# Changes to an antibody Fv against a DUF6508 protein

The target is a DUF6508 domain-containing protein from Pseudomonas akapageensis, possibly a single domain of it. Its site is mostly helical, with nonpolar W57, M58, M69 and F96, charged R66, E70, R95 and D107, and a loop around P98.

Target sequence: MEKLPPLSDQALGYVLQFAPSAALLKQLGEDSPQWEEAMMVFQRVLYATRFMAPFDWMKAFSGSKRAEMEDASLLDTADIEQVRRLLIAHVRADRFCPGHLSSIIRDGYLDRALDRLRVLSVAP

Starting Fv: VH: EVQLVESGGGLVQPGGSLRLSCAASGFTFKYSQAHWVRQAPGKGLEWVASINPRSGVASYADSVKGRFTISADTSKNTAYLQMNSLRAEDTAVYYCARSYFADLEYWGQGTLVTVSS VL: DIQMTQSPSSLSASVGDRVTITCRASQSIFLVVAWYQQKPGKAPKLLIYSNDILESGVPSRFSGSRSGTDFTLTISSLQPEDFATYYCQQIDDGVVTFGQGTKVEIK

Folding the sequences together gives this model.
């Protein structure tokens, strides 16, 4: 699998700063305008920082590899590139399946991915 | 083996209502959508409605907005289509389908809905 | 909404012919296309997803490609079981769109 274009520590920092949590979703409610704004800002940050990068995510997670998108425990041992590929795939899947990104946030999937990214961050 | 079984089709007069069901078995994917796609006699495929069962977010074709409601019961692995204010142009075979995200991988056999006086 | 214009609406061909079916999208951003085969009295069957990936069990004579807003299904050497109607399909923001269909008939 080809490597993604490099991501700066500053870009990763913005992504971590603006990513909404399951706790925020619970506080605001999925139907609130404040939640809609938080989701819009997060997605804009993902594109503006170039966290979003091209790769064939449907092929990468097809067939038996479908389970890699579904099993959050795999995040705990993933490297930074794999966490990034998984997050890109989930963000893109939302385009085809409205409500998908909010549902994985509610499940704690995004929180777990971000915790992994914080562990993997080499910038003090 | 994944199986989708539609039920609830039949003959109904214009202005009437009908509820279709689509029971899924062998389907284990966490992030699936359910879809209803119809096909009028001798015509092509026409998308009707979709739902993300985990979020409850639904989308509808313009031709059915306000008249049809898609829903899902995850505990029964079943999707439904409530069809109200039926018209003759709603006459079709109604297929249910399930997708992982962008492609309708699994299809049922279809159930016929006939709307006539 | 994205519109999918499929052509031709029908074609006649012989066993062994190369067959090409095209869908043109009205817009191209983040678009992927799936292709379906439908035989009379049967549900559609997924052939190709994500423009060019064959579904499991689909013969290698089927292929898909994309050029800009044009999406193509090709059957390299038509077989007797390939006489059917073919549809393209896409999803954008939860809205699903099918092409009008292409009926492939025996010549």
């Amino acid at each position: 699998m080809e490597k993604l274009p490099p991501l700066s520590d500053q870009a990763l920092g913005y992504v971590l700063q603006f990513a909404p949590s399951a706790a925020l979703l619970k506080q605001l409610g999925e139907d609130s305008p404040q939640w809609e704004e938080a989701m819009m800002v997060f997605q804009r940050v993902l594109y503006a920082t170039r966290f979003m990068a091209p790769f064939d995510w449907m092929k990468a997670f097809s067939g038996s590899k479908r389970a890699e998108m579904e099993d959050a425990s795999l995040l705990d041992t993933a490297d930074i590139e794999q966490v990034r590929r998984l997050l890109i795939a989930h963000v893109r899947a939302d385009r085809f399946c409205p409500g998908h990104l909010s549902s994985i946030i509610r499940d704690g999937y995004l929180d777990r991915a971000l915790d992994r990214l914080r562990v993997l961050s080499v910038a003090p | 083996e994944v199986q989708l079984v539609e039920s609830g089709g039949g003959l109904v007069q214009p202005g009437g209502s009908l509820r279709l069901s689509c029971a899924a078995s062998g389907f284990t994917f966490k992030y699936s959508q359910a879809h209803w796609v119809r096909q009028a006699p001798g015509k092509g495929l026409e998308w009707v409605a979709s739902i993300n069962p985990r979020s409850g977010v639904a989308s509808y074709a313009d031709s059915v907005k306000g008249r049809f409601t898609i829903s899902a019961d995850t505990s029964k692995n079943t999707a439904y289509l409530q069809m109200n204010s039926l018209r003759a142009e709603d006459t079709a075979v109604y297929y249910c389908a399930r997708s992982y995200f962008a492609d309708l991988e699994y299809w049922g056999q279809g159930t016929l809905v006939t709307v006539s006086s | 909404d994205i519109q999918m214009t499929q052509s031709p609406s029908s074609l006649s061909a012989s066993v062994g012919d190369r067959v090409t079916i095209t869908c043109r999208a009205s817009q191209s951003i983040f678009l992927v296309v799936a292709w379906y085969q439908q035989k009379p009295g049967k549900a559609p069957k997924l052939l190709i997803y994500s423009n060019d990936i064959l579904e499991s069990g689909v013969p290698s004579r089927f292929s898909g490609s994309r050029s800009g807003t044009d999406f193509t299904l090709t059957i390299s050497s038509l077989q007797p079981e390939d006489f059917a109607t073919y549809y393209c399909q896409q999803i954008d923001d939860g809205v699903v769109t099918f092409g009008q269909g292409t009926k492939v008939e025996i010549k």

Numbering runs sequentially along each chain. All structures and outcomes here are model predictions, unverified by experiment. Each step alters the working design, the best one so far.

## Light-chain F30->K and D93->Y

Light-chain F30 rests against target R95, and D93 shares a backbone hydrogen bond with it. In this binder, F30->K with D93->Y is predicted to boost binding, and both changes are kept. K30 bonds to R95 through its backbone, while Y93 retains the old bond and adds packing. Tyrosine suits arginine's flat end, though either change could be responsible.

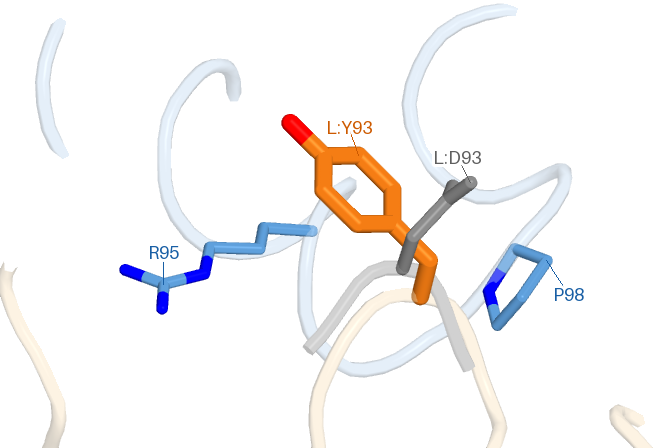
Light-chain D93->Y beside target R95 and P98, with the old side chain gray, the new one orange and target residues blue. Only one of the repeated predictions is pictured each time, with dashes for its possible hydrogen bonds; the text counts only contacts that most of the models share.

## Heavy-chain Y31->I and V57->S

Heavy-chain Y31 touches target E70, H90, H100 and I104, and V57 touches P98. The variant with Y31->I and V57->S is predicted to bind less favorably than the working design and is dropped. S57 still meets P98. I31 gains M69 and a backbone bond to E70 but loses H90 and I104, so its shorter reach may be the cost.

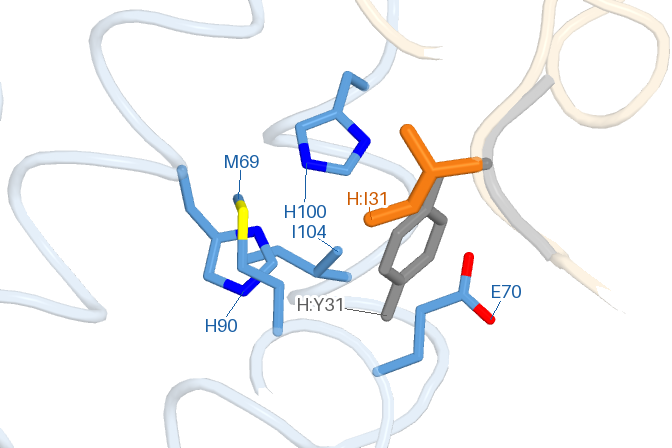
Heavy-chain Y31->I with target M69, E70, H90, H100 and I104.

## Heavy-chain P53->L and Y100->H

Heavy-chain P53 has no steady contact, while Y100 packs against and hydrogen-bonds to target R66 and E70. Grafting on P53->L and Y100->H improves the predicted grip, and both carry forward. L53 also stays clear of the target. The histidine keeps the R66 packing and E70 bond, and heavy-chain F29 gains target A67 and E70. The loops may settle better, but the contacts offer no clear explanation.

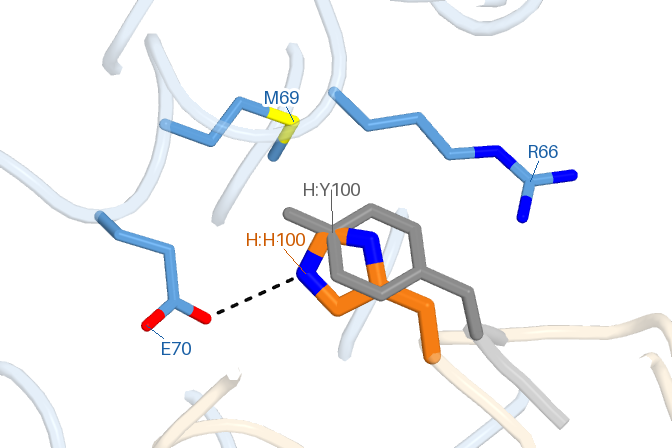
Heavy-chain Y100->H with target R66, M69 and E70.

## Heavy-chain K30->V and Y31->N, light-chain K30->G and G94->H

Heavy-chain K30 and Y31 bond to target E70 through their backbones, and Y31 also reaches H100, I104 and D107. Light-chain K30 bonds to R95, and G94 grazes R95, F96 and P98. Together, the changes sharply reduce predicted binding and are discarded. The model cannot place this variant reliably, so losing the tyrosine or crowding the glycine's position are only possible causes.

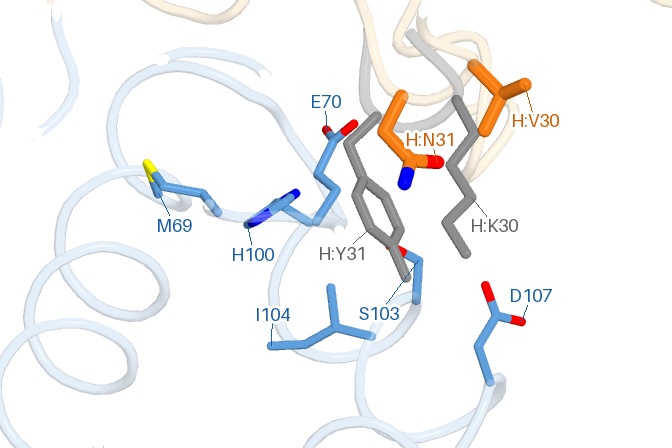
Heavy-chain Y31->N and K30->V with target M69, E70, H100, S103, I104 and D107.

## Heavy-chain K30->L and light-chain V32->I

Heavy-chain K30 makes a backbone bond to target E70, and light-chain V32 lies against M58 and F96. The variant is computed to bind about as favorably as the working design, which stands. The contacts persist, as expected of a bond that needs no particular side chain and of an exchange between similar nonpolar residues.

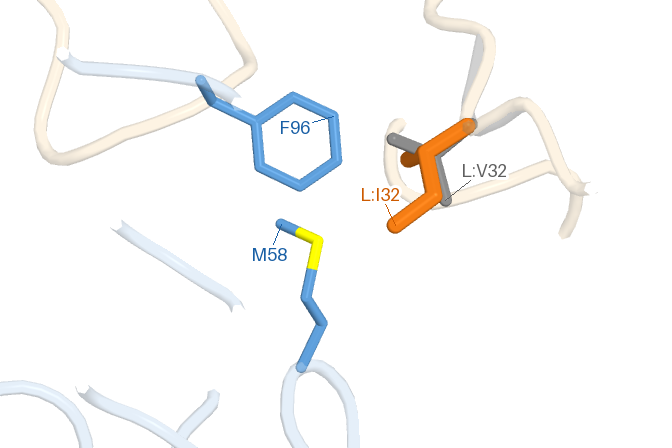
Light-chain V32->I with target M58 and F96.

## Heavy-chain H100->R and A102->Y

Heavy-chain H100 touches target R66 and bonds to E70, while A102 touches F96. Adding H100->R and A102->Y leaves the modelled grip about unchanged, and neither is adopted. R100 loses the E70 bond and brings a positive charge near R66, whereas Y102 extends to W57 and M58. Extra packing may offset the repulsion.

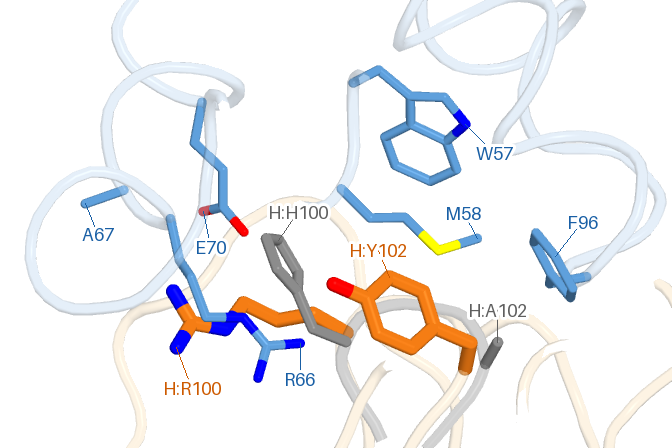
Heavy-chain A102->Y and H100->R with target W57, M58, R66, A67, E70 and F96.

## Heavy-chain F29->S and light-chain K30->G

Heavy-chain F29 covers target R66, A67 and E70, and light-chain K30 bonds to R95. In this binder, F29->S with K30->G scarcely alters predicted binding, so the working design remains. S29 hydrogen-bonds to E70, while G30 only brushes R95 and F96. Light-chain I29 now bonds to R95 and heavy-chain K30 pairs with D107, perhaps compensating for lost contacts.

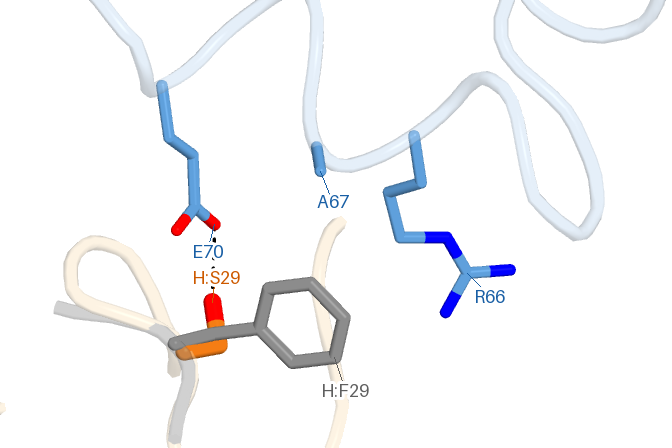
Heavy-chain F29->S with target R66, A67 and E70.

## Light-chain K30->D, L31->I, D92->E and Y93->G

These light-chain residues surround target R95: K30 and Y93 make backbone bonds, Y93 also packs, D92 forms a salt bridge and L31 hardly reaches it. In simulations, the variant is predicted to bind about as well as the working design and is not retained. The backbone bonds survive, and E92 keeps the bridge and adds packing. R95 appears to tolerate varied neighbours while these polar contacts hold.

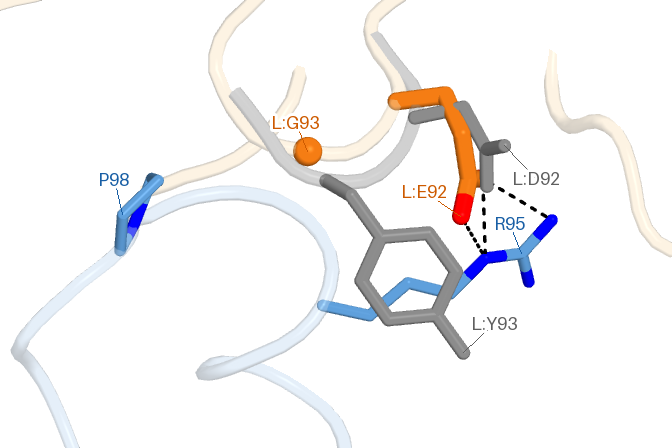
Light-chain Y93->G and D92->E with target R95 and P98.

## Heavy-chain Y31->F and light-chain L31->I

Heavy-chain Y31 spans target E70, H100 and I104 and hydrogen-bonds to D107, while light-chain L31 grazes R95. Introducing Y31->F and L31->I loosens the predicted grip, and both are set aside. F31 still packs, now also against H90, but loses the bonds to D107 and E70. Since light-chain I31 remains peripheral and featured in the previous, neutral step, the missing hydroxyl is the likelier cause.

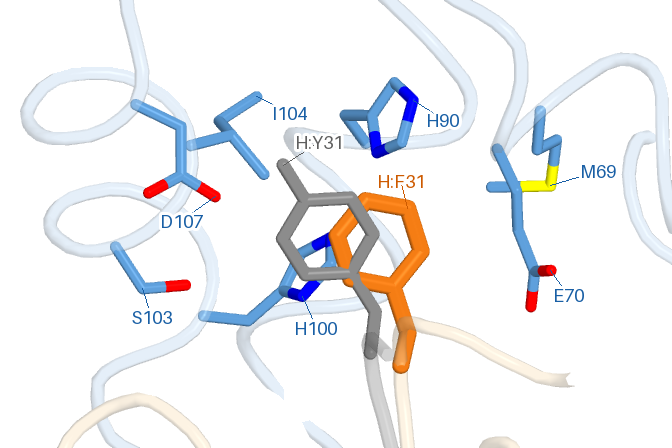
Heavy-chain Y31->F with target M69, E70, H90, H100, S103, I104 and D107.

## Light-chain V32->W and E55->Q

Light-chain V32 sits against target M58 and F96, and E55 lies just within reach of R66. Making V32->W and E55->Q has little effect on computed binding, and the working design stands. Q55 has no steady contact. W32 meets the same partners as valine, suggesting room for bulk but little reward for it.

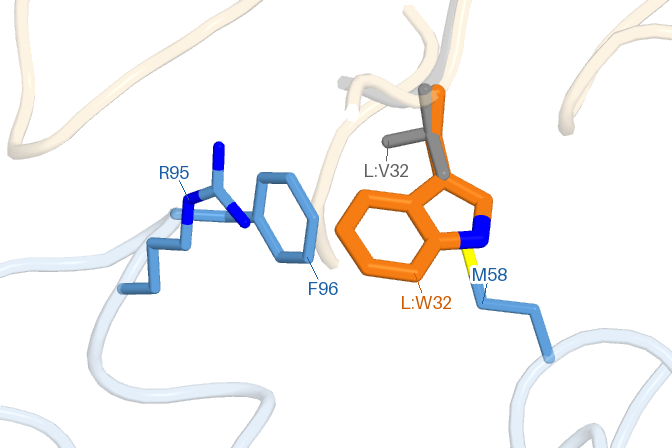
Light-chain V32->W with target M58, R95 and F96.

## Heavy-chain F29->W and Y31->E, light-chain I29->R and I91->V

Heavy-chain F29 covers target R66, A67 and E70, and Y31 stretches from E70 to D107. Light-chain I29 skims R95, and I91 touches F96. The variant is modelled to bind far less favorably than the working design and is rejected. V91 keeps F96, but W29 and R29 lack steady contacts. E31 gives up the tyrosine's reach and puts an acid beside E70, while heavy-chain K30 and H100 lose their E70 bonds. Repulsion plausibly contributes.

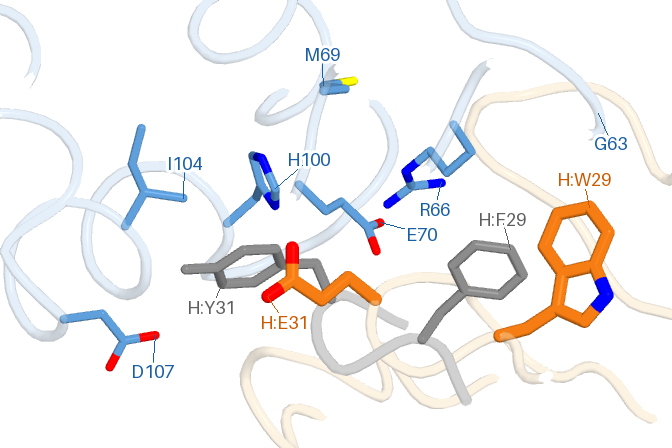
Heavy-chain Y31->E and F29->W with target G63, R66, M69, E70, H100, I104 and D107.

## Heavy-chain R54->S and F101->W

Heavy-chain R54 touches target S103 and forms a salt bridge with D107. F101 nestles among target W57, M69, A93, C97 and H100. Grafting on R54->S and F101->W leaves the predicted grip much the same, and neither is kept. W101 preserves the phenylalanine's contacts. S54 loses the bridge, but heavy-chain K30 pairs with D107 instead, which may cushion the loss.

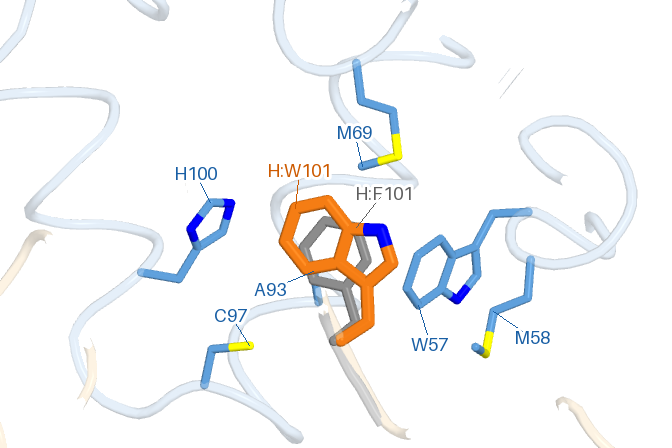
Heavy-chain F101->W with target W57, M58, M69, A93, C97 and H100.

## Heavy-chain F101->H and light-chain D92->S

Heavy-chain F101 occupies that largely nonpolar pocket, and light-chain D92 pairs with target R95. In this binder, F101->H with D92->S is expected to reduce binding, so both are dropped. H101 gains target M58 but loses A93, C97 and H100, and S92 cannot form the salt bridge. A smaller, polar ring and a missing charge could each be costly.

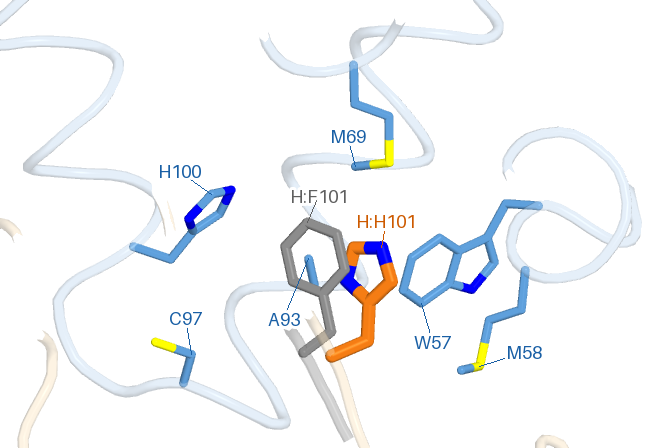
Heavy-chain F101->H with target W57, M58, M69, A93, C97 and H100.

## Heavy-chain F29->E, N52->G and H100->Y, light-chain K30->F

Heavy-chain F29 covers target R66, A67 and E70, N52 bonds to the P98 backbone, and H100 meets R66 and E70. Light-chain K30 bonds to R95. The variant is predicted to bind more favorably and becomes the working design. E29 forms a salt bridge with R66, and Y100 keeps the E70 bond while packing on R66, M69 and E70. G52 gives up the P98 bond, which heavy-chain S55 now supplies, and light-chain F30 rests on R95. The new charge pair is a plausible but unisolated contributor.

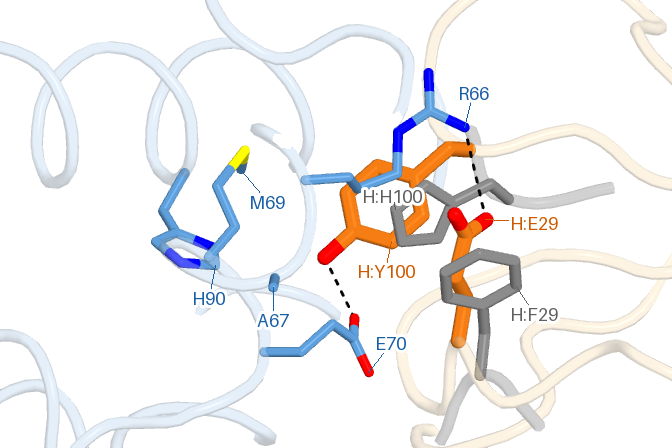
Heavy-chain H100->Y and F29->E with target R66, A67, M69, E70 and H90.

## The resulting design

This design is the best overall, with a confidently modelled interface and predicted binding far better than the starting Fv's. After two reversions, it differs by heavy-chain F29->E, N52->G and P53->L and light-chain D93->Y.

Final Fv: VH: EVQLVESGGGLVQPGGSLRLSCAASGFTEKYSQAHWVRQAPGKGLEWVASIGLRSGVASYADSVKGRFTISADTSKNTAYLQMNSLRAEDTAVYYCARSYFADLEYWGQGTLVTVSS VL: DIQMTQSPSSLSASVGDRVTITCRASQSIFLVVAWYQQKPGKAPKLLIYSNDILESGVPSRFSGSRSGTDFTLTISSLQPEDFATYYCQQIDYGVVTFGQGTKVEIK

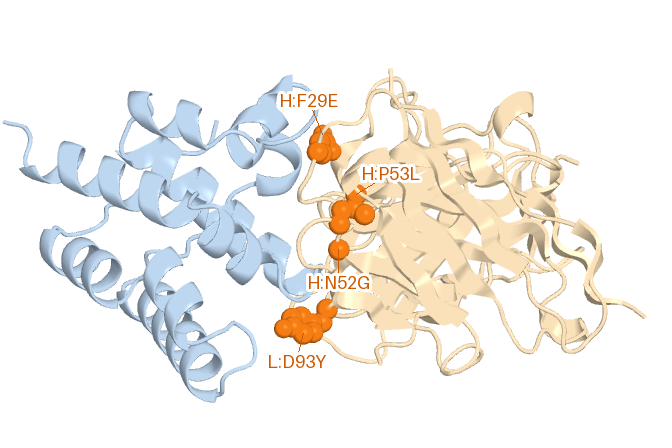
The whole final complex, with the target pale blue, the binder pale orange and side chains that differ from the start as orange spheres.

## What this target wants from a binder

The predictions favor tyrosine at heavy-chain 31, reaching from target E70 across H100 and I104 to D107. Every variant replacing it fares worse, though always alongside other changes. They also favor a large aromatic at heavy-chain 101, against target W57, M69 and A93, and an acid at light-chain 92 for R95.

Around target R66 and E70, the better designs use tyrosine or histidine at heavy-chain 100, and the best adds glutamate at heavy-chain 29. Target F96 is met by nonpolar residues at light-chain 32 and 91, with latitude in size at 32. Position 30 of either chain and light-chain 93 accept varied side chains, probably because much of their contact runs through the backbone.

The predictions argue against placing an acid at heavy-chain 31 beside target E70, removing that tyrosine's ring or hydroxyl, or combining a small polar ring at heavy-chain 101 with loss of the R95 salt bridge.